Interface edits in a nanobody against ribosomal protein uS9

The target was small ribosomal subunit protein uS9: MKKNNYDYNATGRRKSSSSRVFIKKGNGNISINKKNIDIFFSRKIYCSMITKPLELIKMNNKLDLYITVKGGGTSGQAGAIRHGITRVLIKYDNLFRKDLKKAGFITRDDRKVERKKVGLKKARRSPQFSKR

The starting nanobody, numbered sequentially along its chain, was: QLQLVESGGGLVQAGGSLRLSCTASGRAYYMGWFRQGPGKEREFVALISLASERTYYADSVKGRFTISRDNAKNTLYLQMNSLKSEDTAVYYCAAATYNTPDLDDFAYWGKGTRVTVSS

Co-folded model of the target and the binder:
């Protein structure tokens, strides 16, 4: 039910962990495997790690997230979730890509795609917006 | 088809202010302003994402121009302060209807509104 009402989704991966992240406009509710984020991760450092991409672009109170994660341990699962959040944010708004890349949340595979676009049409895409 | 209608252009003294408006006939994902000065190529001025409300500006107008939107009226604004003679141009409203990765290649354009800044 909740998953069907979400507009955007992406997968994330870290080591043997994988995540599916769904987002919609909302007020900052985050569910992981049907539990509140604070219940799913007992250690606050993982909650903080996961929410950093949302806080960076100031969307942490504007989106509701529905997340499933499997495989690996707690650290790998937190990494997979953060990676999935990063990818879904780019699907939500391509303007976030620059900030997320600068902060190091975009993986080498995501950077490879971004580098290819910049190399082909650097003057068209990057320089226009970097002048502001 | 998305239609864009600009208004608010005119003659203004250097140092003055002007507000441009653009009314859209339908929903957009990105809206922005471009301009073309005499003998120059069209250049980017400002952009707003309607999904995230994030804004972007050309360096030449940063701090002087403000882009905003009234969602209820489906209208985009460009507040232009501290105008200079080099701001003289035809200003175009432009839009994309999806999260395009190509933010300088919009599919929908208005006819433009002329702004002349006299010294």
């Amino acid at each position: 039910m909740k998953k069907n009402n979400y507009d955007y989704n992406a997968t994330g991966r870290r080591k043997s962990s994988s995540s599916r992240v769904f987002i919609k406009k909302g007020n900052g509710n985050i569910s992981i495997n049907k539990k509140n984020i604070d219940i799913f991760f007992s250690r606050k450092i993982y909650c903080s790690m996961i929410t950093k991409p949302l806080e960076l672009i100031k969307m942490n109170n504007k989106l509701d997230l529905y997340i499933t994660v499997k495989g690996g341990g707690t650290s790998g699962q937190a990494g997979a979730i953060r990676h999935g959040i990063t990818r879904v944010l780019i699907k939500y708004d391509n303007l976030f890509r620059k900030d997320l890349k600068k902060a190091g949340f975009i993986t080498r595979d995501d950077r490879k795609v971004e580098r290819k676009k910049v190399g082909l049409k650097k003057a068209r895409r990057s320089p226009q917006f970097s002048k502001r | 088809q998305l239609q864009l209608v600009e208004s608010g252009g005119g003659l203004v003294q250097a140092g003055g202010s002007l507000r441009l408006s653009c009314t859209a006939s339908g929903r957009a994902y990105y809206m922005g302003w471009f301009r073309q000065g005499p003998g120059k190529e069209r250049e980017f001025v400002a952009l707003i994402s309607l999904a995230s409300e994030r804004t972007y500006y050309a360096d030449s107008v940063k701090g002087r121009f403000t882009i905003s939107r009234d969602n209820a009226k489906n209208t985009l604004y460009l507040q232009m302060n501290s105008l200079k003679s080099e701001d003289t141009a035809v200003y175009y409203c432009a839009a994309a209807t999806y999260n395009t990765p190509d933010l300088d290649d919009f599919a929908y354009w208005g006819k433009g509104t002329r702004v002349t800044v006299s010294s």

All structures and binding effects here were computed rather than measured, and it would take experiments to confirm them.

1. Leu47Trp with Ala51Trp was predicted to be unfavorable for binding relative to the starting design, the first reference. Binder Leu47 had rested against target Leu95, while Ala51 lay against target Tyr92 and hydrogen-bonded to it through its own backbone. The mutant could not be placed reliably. Two bulky indole rings may have crowded the interface, but neither could be blamed alone.

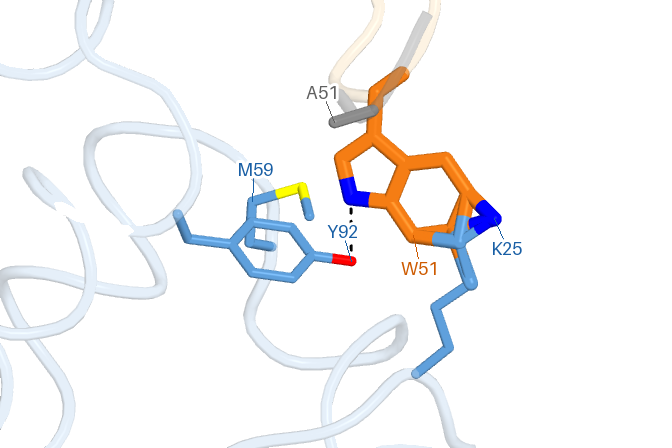
Ala51Trp with target Lys25, Met59 and Tyr92, showing the old side chain in gray, the new one in orange and target residues in blue. Dashes in these pictures mark polar contacts in a single prediction; a bond that most other predictions lack is treated as absent in the text.

2. With Ser52Glu included, the binder was expected to underperform the reference. Ser52 had hydrogen-bonded to Asp93, in a target loop, and nestled against target Phe96. No dependable binding mode emerged, plausibly because glutamate put a longer, negatively charged side chain beside the aspartate.

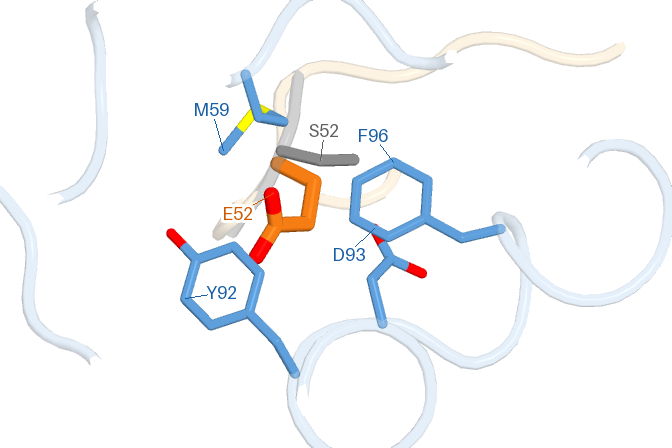
Ser52Glu laid onto the reference pose, with target Met59, Tyr92, Asp93 and Phe96.

3. Leu47Tyr with Arg54Leu was computed to be worse than the reference. Besides Leu47's contact with target Leu95, this put at stake Arg54's salt bridge to target Asp99, its hydrogen bond to the Ile57 backbone and its packing against Phe96. The mutant's position was too uncertain to show which change mattered.

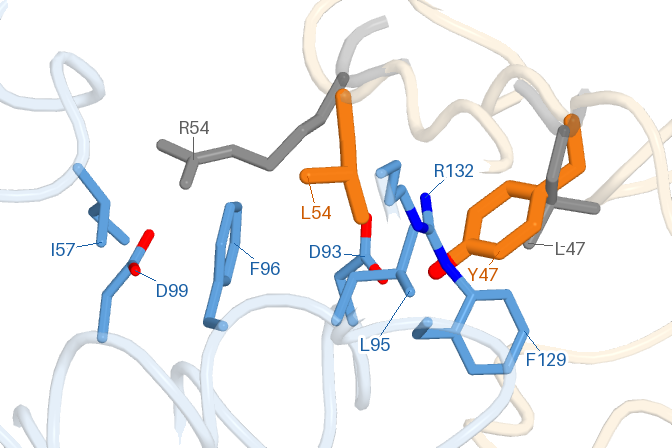
Arg54Leu and Leu47Tyr laid onto the reference pose, with target residues including Ile57, Leu95, Phe96 and Asp99.

4. The Arg54Met mutant was a stronger predicted binder and became the reference. Methionine gave up the salt bridge and the backbone hydrogen bond but stayed against target Phe96. The binder shifted, and its Tyr56 gained a hydrogen bond to target Asp93. A flexible nonpolar side chain apparently suited this aromatic neighbor. The previous loss therefore probably came from Tyr47 or leucine's branched shape, rather than from removing the charge.

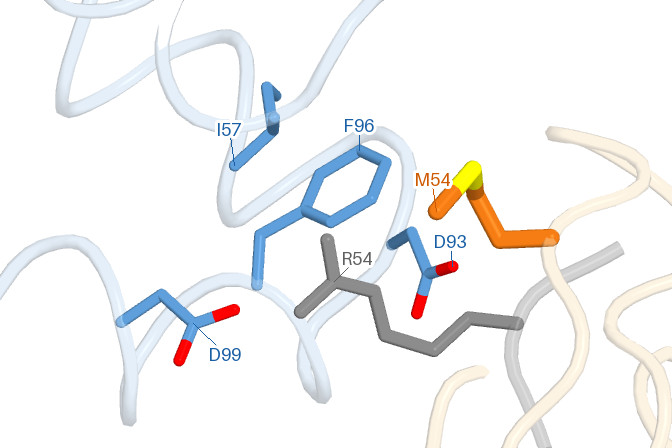
Arg54Met with target Ile57, Asp93, Phe96 and Asp99.

5. The modelled outcome of Ala51Ile with Asn99Gln was an improvement, and both were carried forward. Ile51 kept its backbone hydrogen bond to target Tyr92 and extended its packing to Asp93. Asn99 had bonded to the backbone of target Ile90, Lys91 and Asn94, whereas Gln99 kept only the Asn94 bond. As the pose moved, binder Met54 reached target Lys58 and binder Pro101 met target Asn94, while binder Tyr29 and Tyr30 lost hydrogen bonds. Added packing may have outweighed those losses, though neither edit was tested alone.

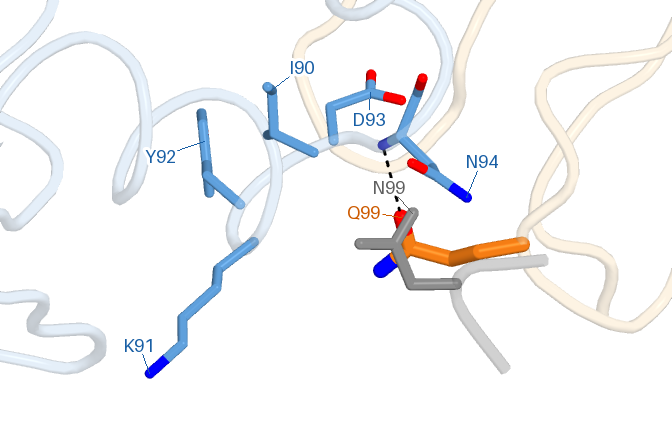
Asn99Gln with the target stretch from Ile90 to Asn94.

6. Tyr30Asn with Pro101Asp was a large predicted regression from the reference. Tyr30 had hydrogen-bonded to target Asp93 and leaned on Leu95, and Pro101 had touched target Asn94. No trustworthy complex resulted. Asparagine probably lacked the reach and surface to do both of tyrosine's jobs, and the new aspartate brought negative charge toward the Asp93 region.

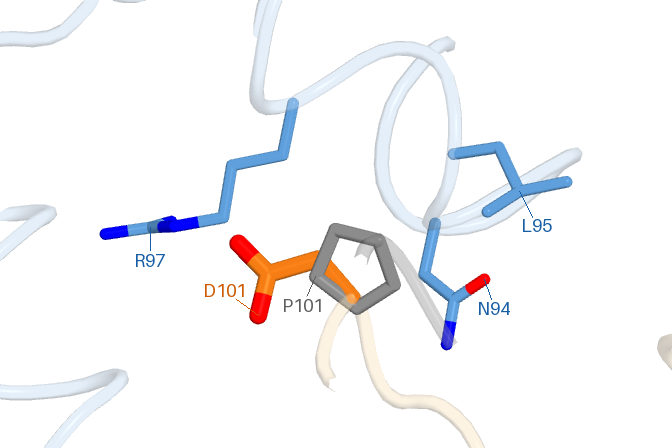
Pro101Asp with target Asn94, Leu95 and Arg97.

7. Ser52Gly with Glu53Arg was predicted to be strongly unfavorable. Ser52 had sat among target Met59, Tyr92, Asp93 and Phe96, bonding to Asp93, while Glu53 only grazed target Lys25. The mutant's pose was unresolved. Glycine removed the bonding hydroxyl, and arginine placed a positive charge near a lysine, so either could have hurt.

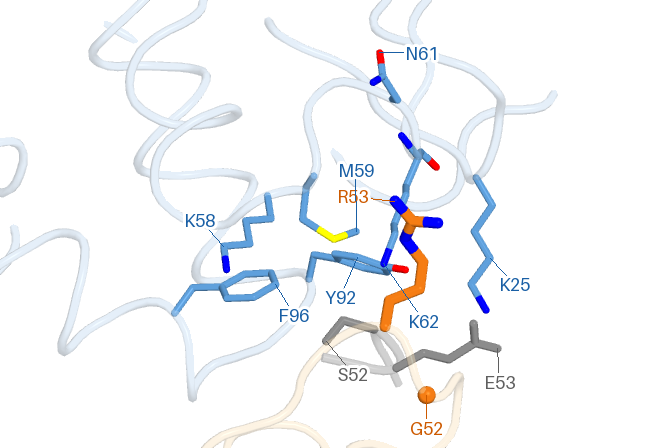
Ser52Gly and Glu53Arg laid onto the reference pose, with target residues including Lys25, Met59, Tyr92 and Phe96.

8. With Ser52Leu and Pro101Leu, the binder was expected to fall far below the reference. It found no convincing placement. Leucine could not reproduce Ser52's side-chain hydrogen bond to target Asp93 and may have been too big for that niche. Replacing proline beside target Asn94 could also have loosened the binder's loop.

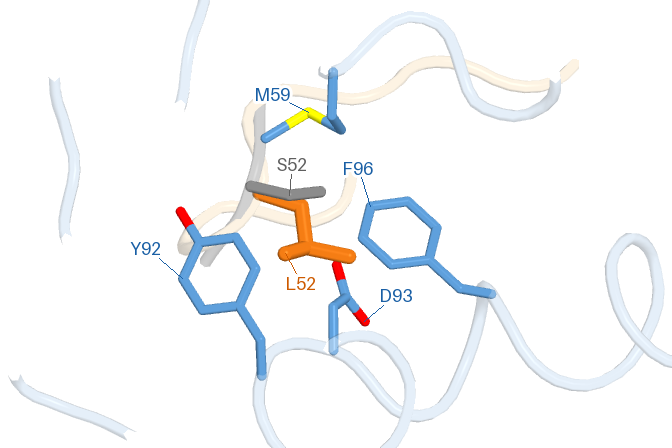
Ser52Leu laid onto the reference pose, with target Met59, Tyr92, Asp93 and Phe96.

9. Tyr30Asp with Ser49Lys was computed to be far worse than the reference. Both original residues had hydrogen-bonded to target Asp93, and the mutant had no reliable pose. Asp30 would likely repel that carboxylate and give up tyrosine's packing against target Leu95. Lysine offered a complementary charge but may have been too long to substitute for serine.

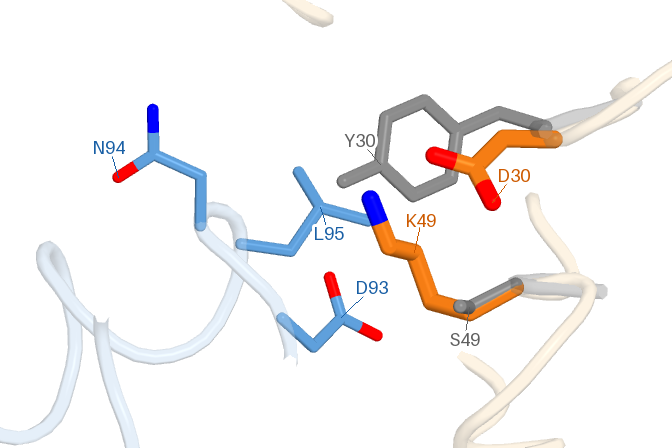
Ser49Lys and Tyr30Asp laid onto the reference pose, with target Asp93, Asn94 and Leu95.

10. The mutant carrying Ser49Gly and Ser52Lys was a much weaker predicted binder than the reference. Both serine hydroxyls that had engaged target Asp93 were gone, and the binding geometry became uncertain. Again a lysine did not rescue the design, suggesting that well-placed small donors mattered more here than opposite charge.

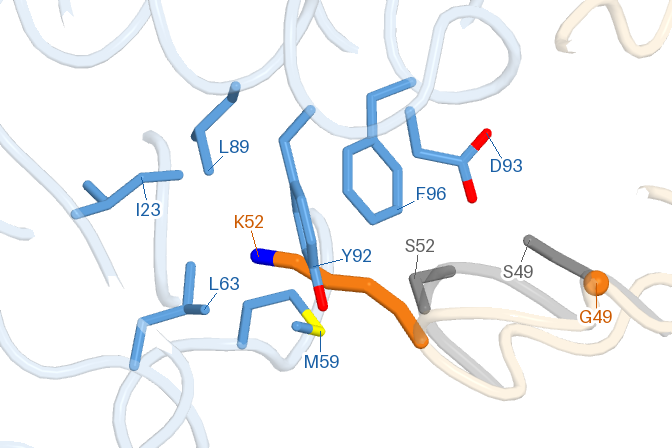
Ser52Lys and Ser49Gly laid onto the reference pose, with target residues including Met59, Tyr92, Asp93 and Phe96.

11. The modelled outcome of Thr100Ile with Pro101Phe was an improvement, making this the reference. Position 100 only brushed target Asn94 and Leu95, before and after. Phe101 kept proline's contact with target Asn94 and also reached Arg97 and Glu114. In the shifted pose, binder Gln99 gained a hydrogen bond to the target Lys91 backbone and packed against Asn94. An aromatic ring can lie along the carbon stems of charged side chains, which may explain the gain, although Ile100 could have contributed.

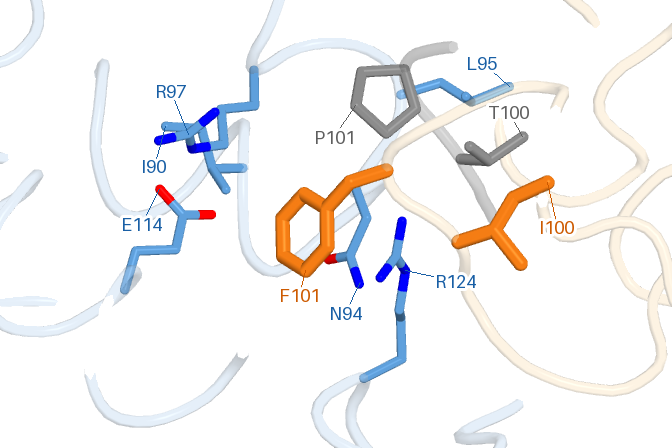
Pro101Phe and Thr100Ile with target residues including Asn94, Leu95, Arg97 and Glu114.

12. Ala107Pro gave essentially no predicted change from the reference and was not kept. The pose moved, but neither alanine nor proline made lasting contact with the target.

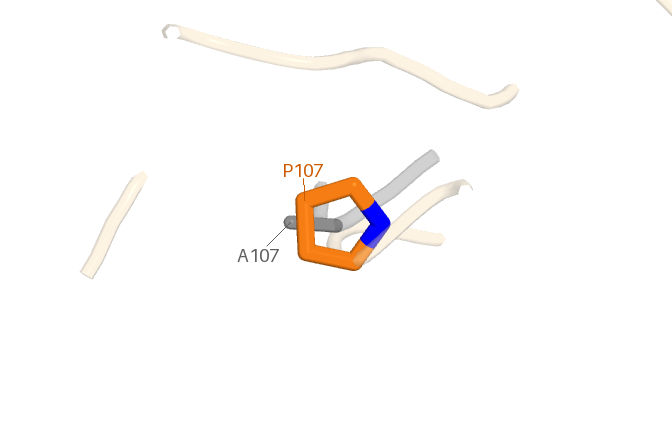
Ala107Pro, with no target residue close enough to draw.

13. Tyr98Glu was predicted to be about neutral for binding, so the reference stood. Neither residue engaged the target consistently. Although the pose shifted, the position seemed to tolerate exchanging a ring for a negative charge.

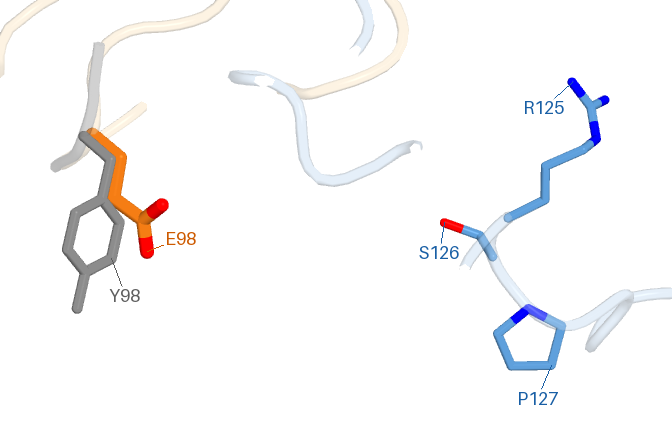
Tyr98Glu with target Arg125, Ser126 and Pro127.

14. With Gln99Asn and Phe101Ser, the binder was expected to underperform the reference. Asn99 preserved the hydrogen bonds to the backbone of target Lys91, Tyr92 and Asn94, and its own backbone also bonded to Asn94. Ser101, however, merely skimmed target Asn94 and Leu95, losing the ring's packing against Asn94, Arg97 and Glu114. The pose shifted, and binder Met54 lost touch with target Met59. Lost packing seemed the likelier cause, though the edits were not separated.

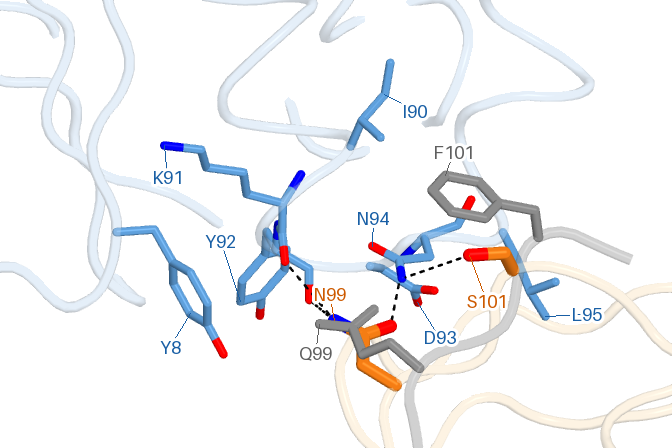
Gln99Asn and Phe101Ser with target Tyr8 and the stretch from Ile90 to Leu95.

15. Ala28Thr was computed to be roughly equivalent to the reference and was left behind. Alanine had no persistent partner on the target, and threonine's added hydroxyl and methyl groups found none either.

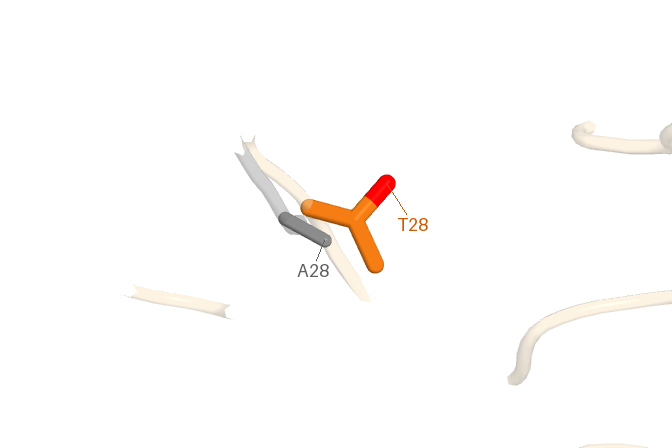
Ala28Thr, with no target residue within drawing distance.

16. The mutant combining Ser49Tyr and Asp105Arg was a far weaker predicted binder than the reference. Ser49 had bonded to target Asp93, whereas Asp105 had no stable target contact. The mutant could not be positioned with confidence. Tyrosine retained a hydroxyl but probably held it too far out, and the charge reversal at 105, near a lysine- and arginine-rich target stretch, may also have been costly.

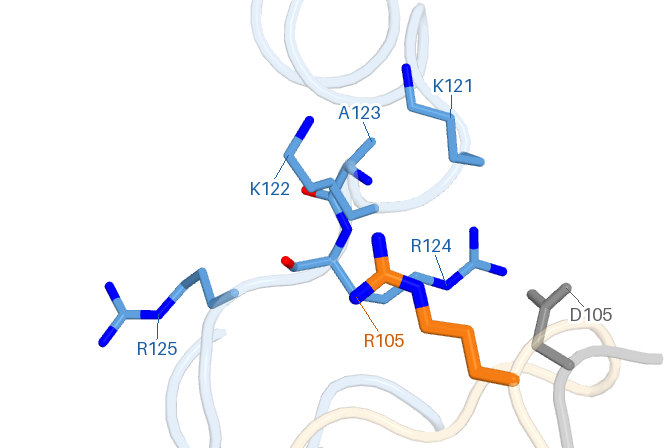
Asp105Arg laid onto the reference pose, with the target stretch from Lys121 to Arg125.

17. The modelled outcome of Phe106Leu was an improvement, and it was kept. Neither residue held a steady contact with the target. The pose shifted, bringing binder Leu103 against target Leu95, while binder Leu47 lost that contact and Gln99 lost its bond to the target Lys91 backbone. The effect was presumably indirect, and these contacts did not clearly explain it.

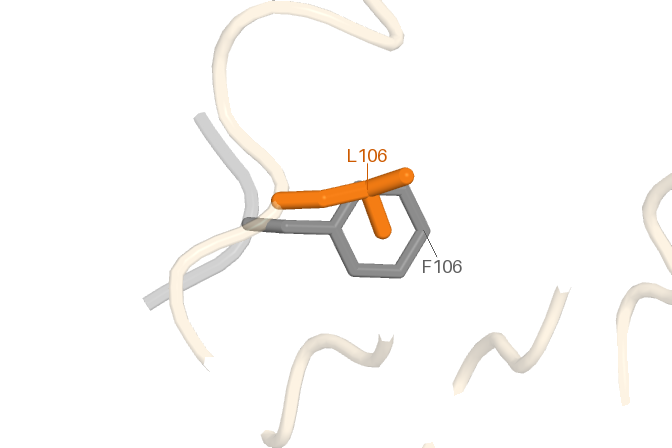
Phe106Leu, with no target residue near enough to show.

Mutant 17 was the best design overall, with a confidently modelled interface and a far better predicted standing than the start. It carried Ala51Ile, Arg54Met, Asn99Gln, Thr100Ile, Pro101Phe and Phe106Leu.

Its sequence was: QLQLVESGGGLVQAGGSLRLSCTASGRAYYMGWFRQGPGKEREFVALISLISEMTYYADSVKGRFTISRDNAKNTLYLQMNSLKSEDTAVYYCAAATYQIFDLDDLAYWGKGTRVTVSS

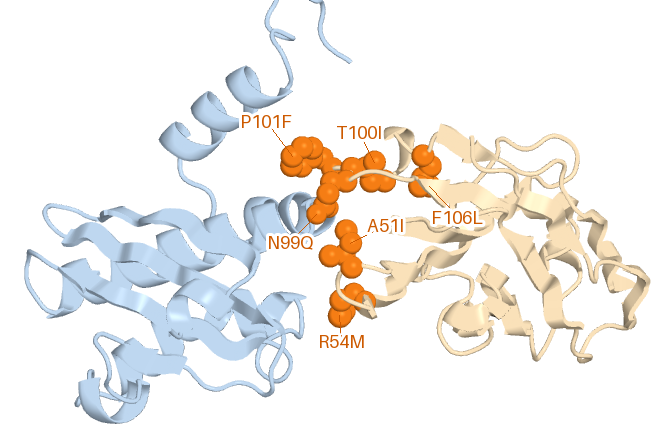
The whole final complex, with the target in pale blue, the binder in pale orange and side chains that differ from the start as orange spheres.

Overall, the predictions favored a binder centered on the target stretch from Tyr92 to Arg97. At its core, binder Tyr30, Ser49 and Ser52 all hydrogen-bonded to target Asp93, suggesting a need for small hydroxyl side chains at 49 and 52 and an aromatic donor at 30 that also covers target Leu95.

Around that core, they favored nonpolar packing: Ile51 against target Tyr92 and Asp93, flexible Met54 against target Lys58, Met59 and Phe96, aromatic Phe101 against target Asn94 and Arg97, and Leu103 against target Leu95. The amide of Gln99 bonded to the backbone of target Tyr92 and Asn94, and Ile100 paired backbone to backbone with target Leu95. Leucine was preferred over phenylalanine at 106 despite making no steady contact, while the edits at 28, 98 and 107 made little difference.

The main thing to avoid was replacing binder Tyr30, Ser49 or Ser52, whether with charge, bulk or glycine. Every mutant that did so was predicted to be worse, although only Ser52Glu was tested alone. Paired edits also argued, less firmly, against large aromatics at 47 and 51 and small polar or acidic residues at 101.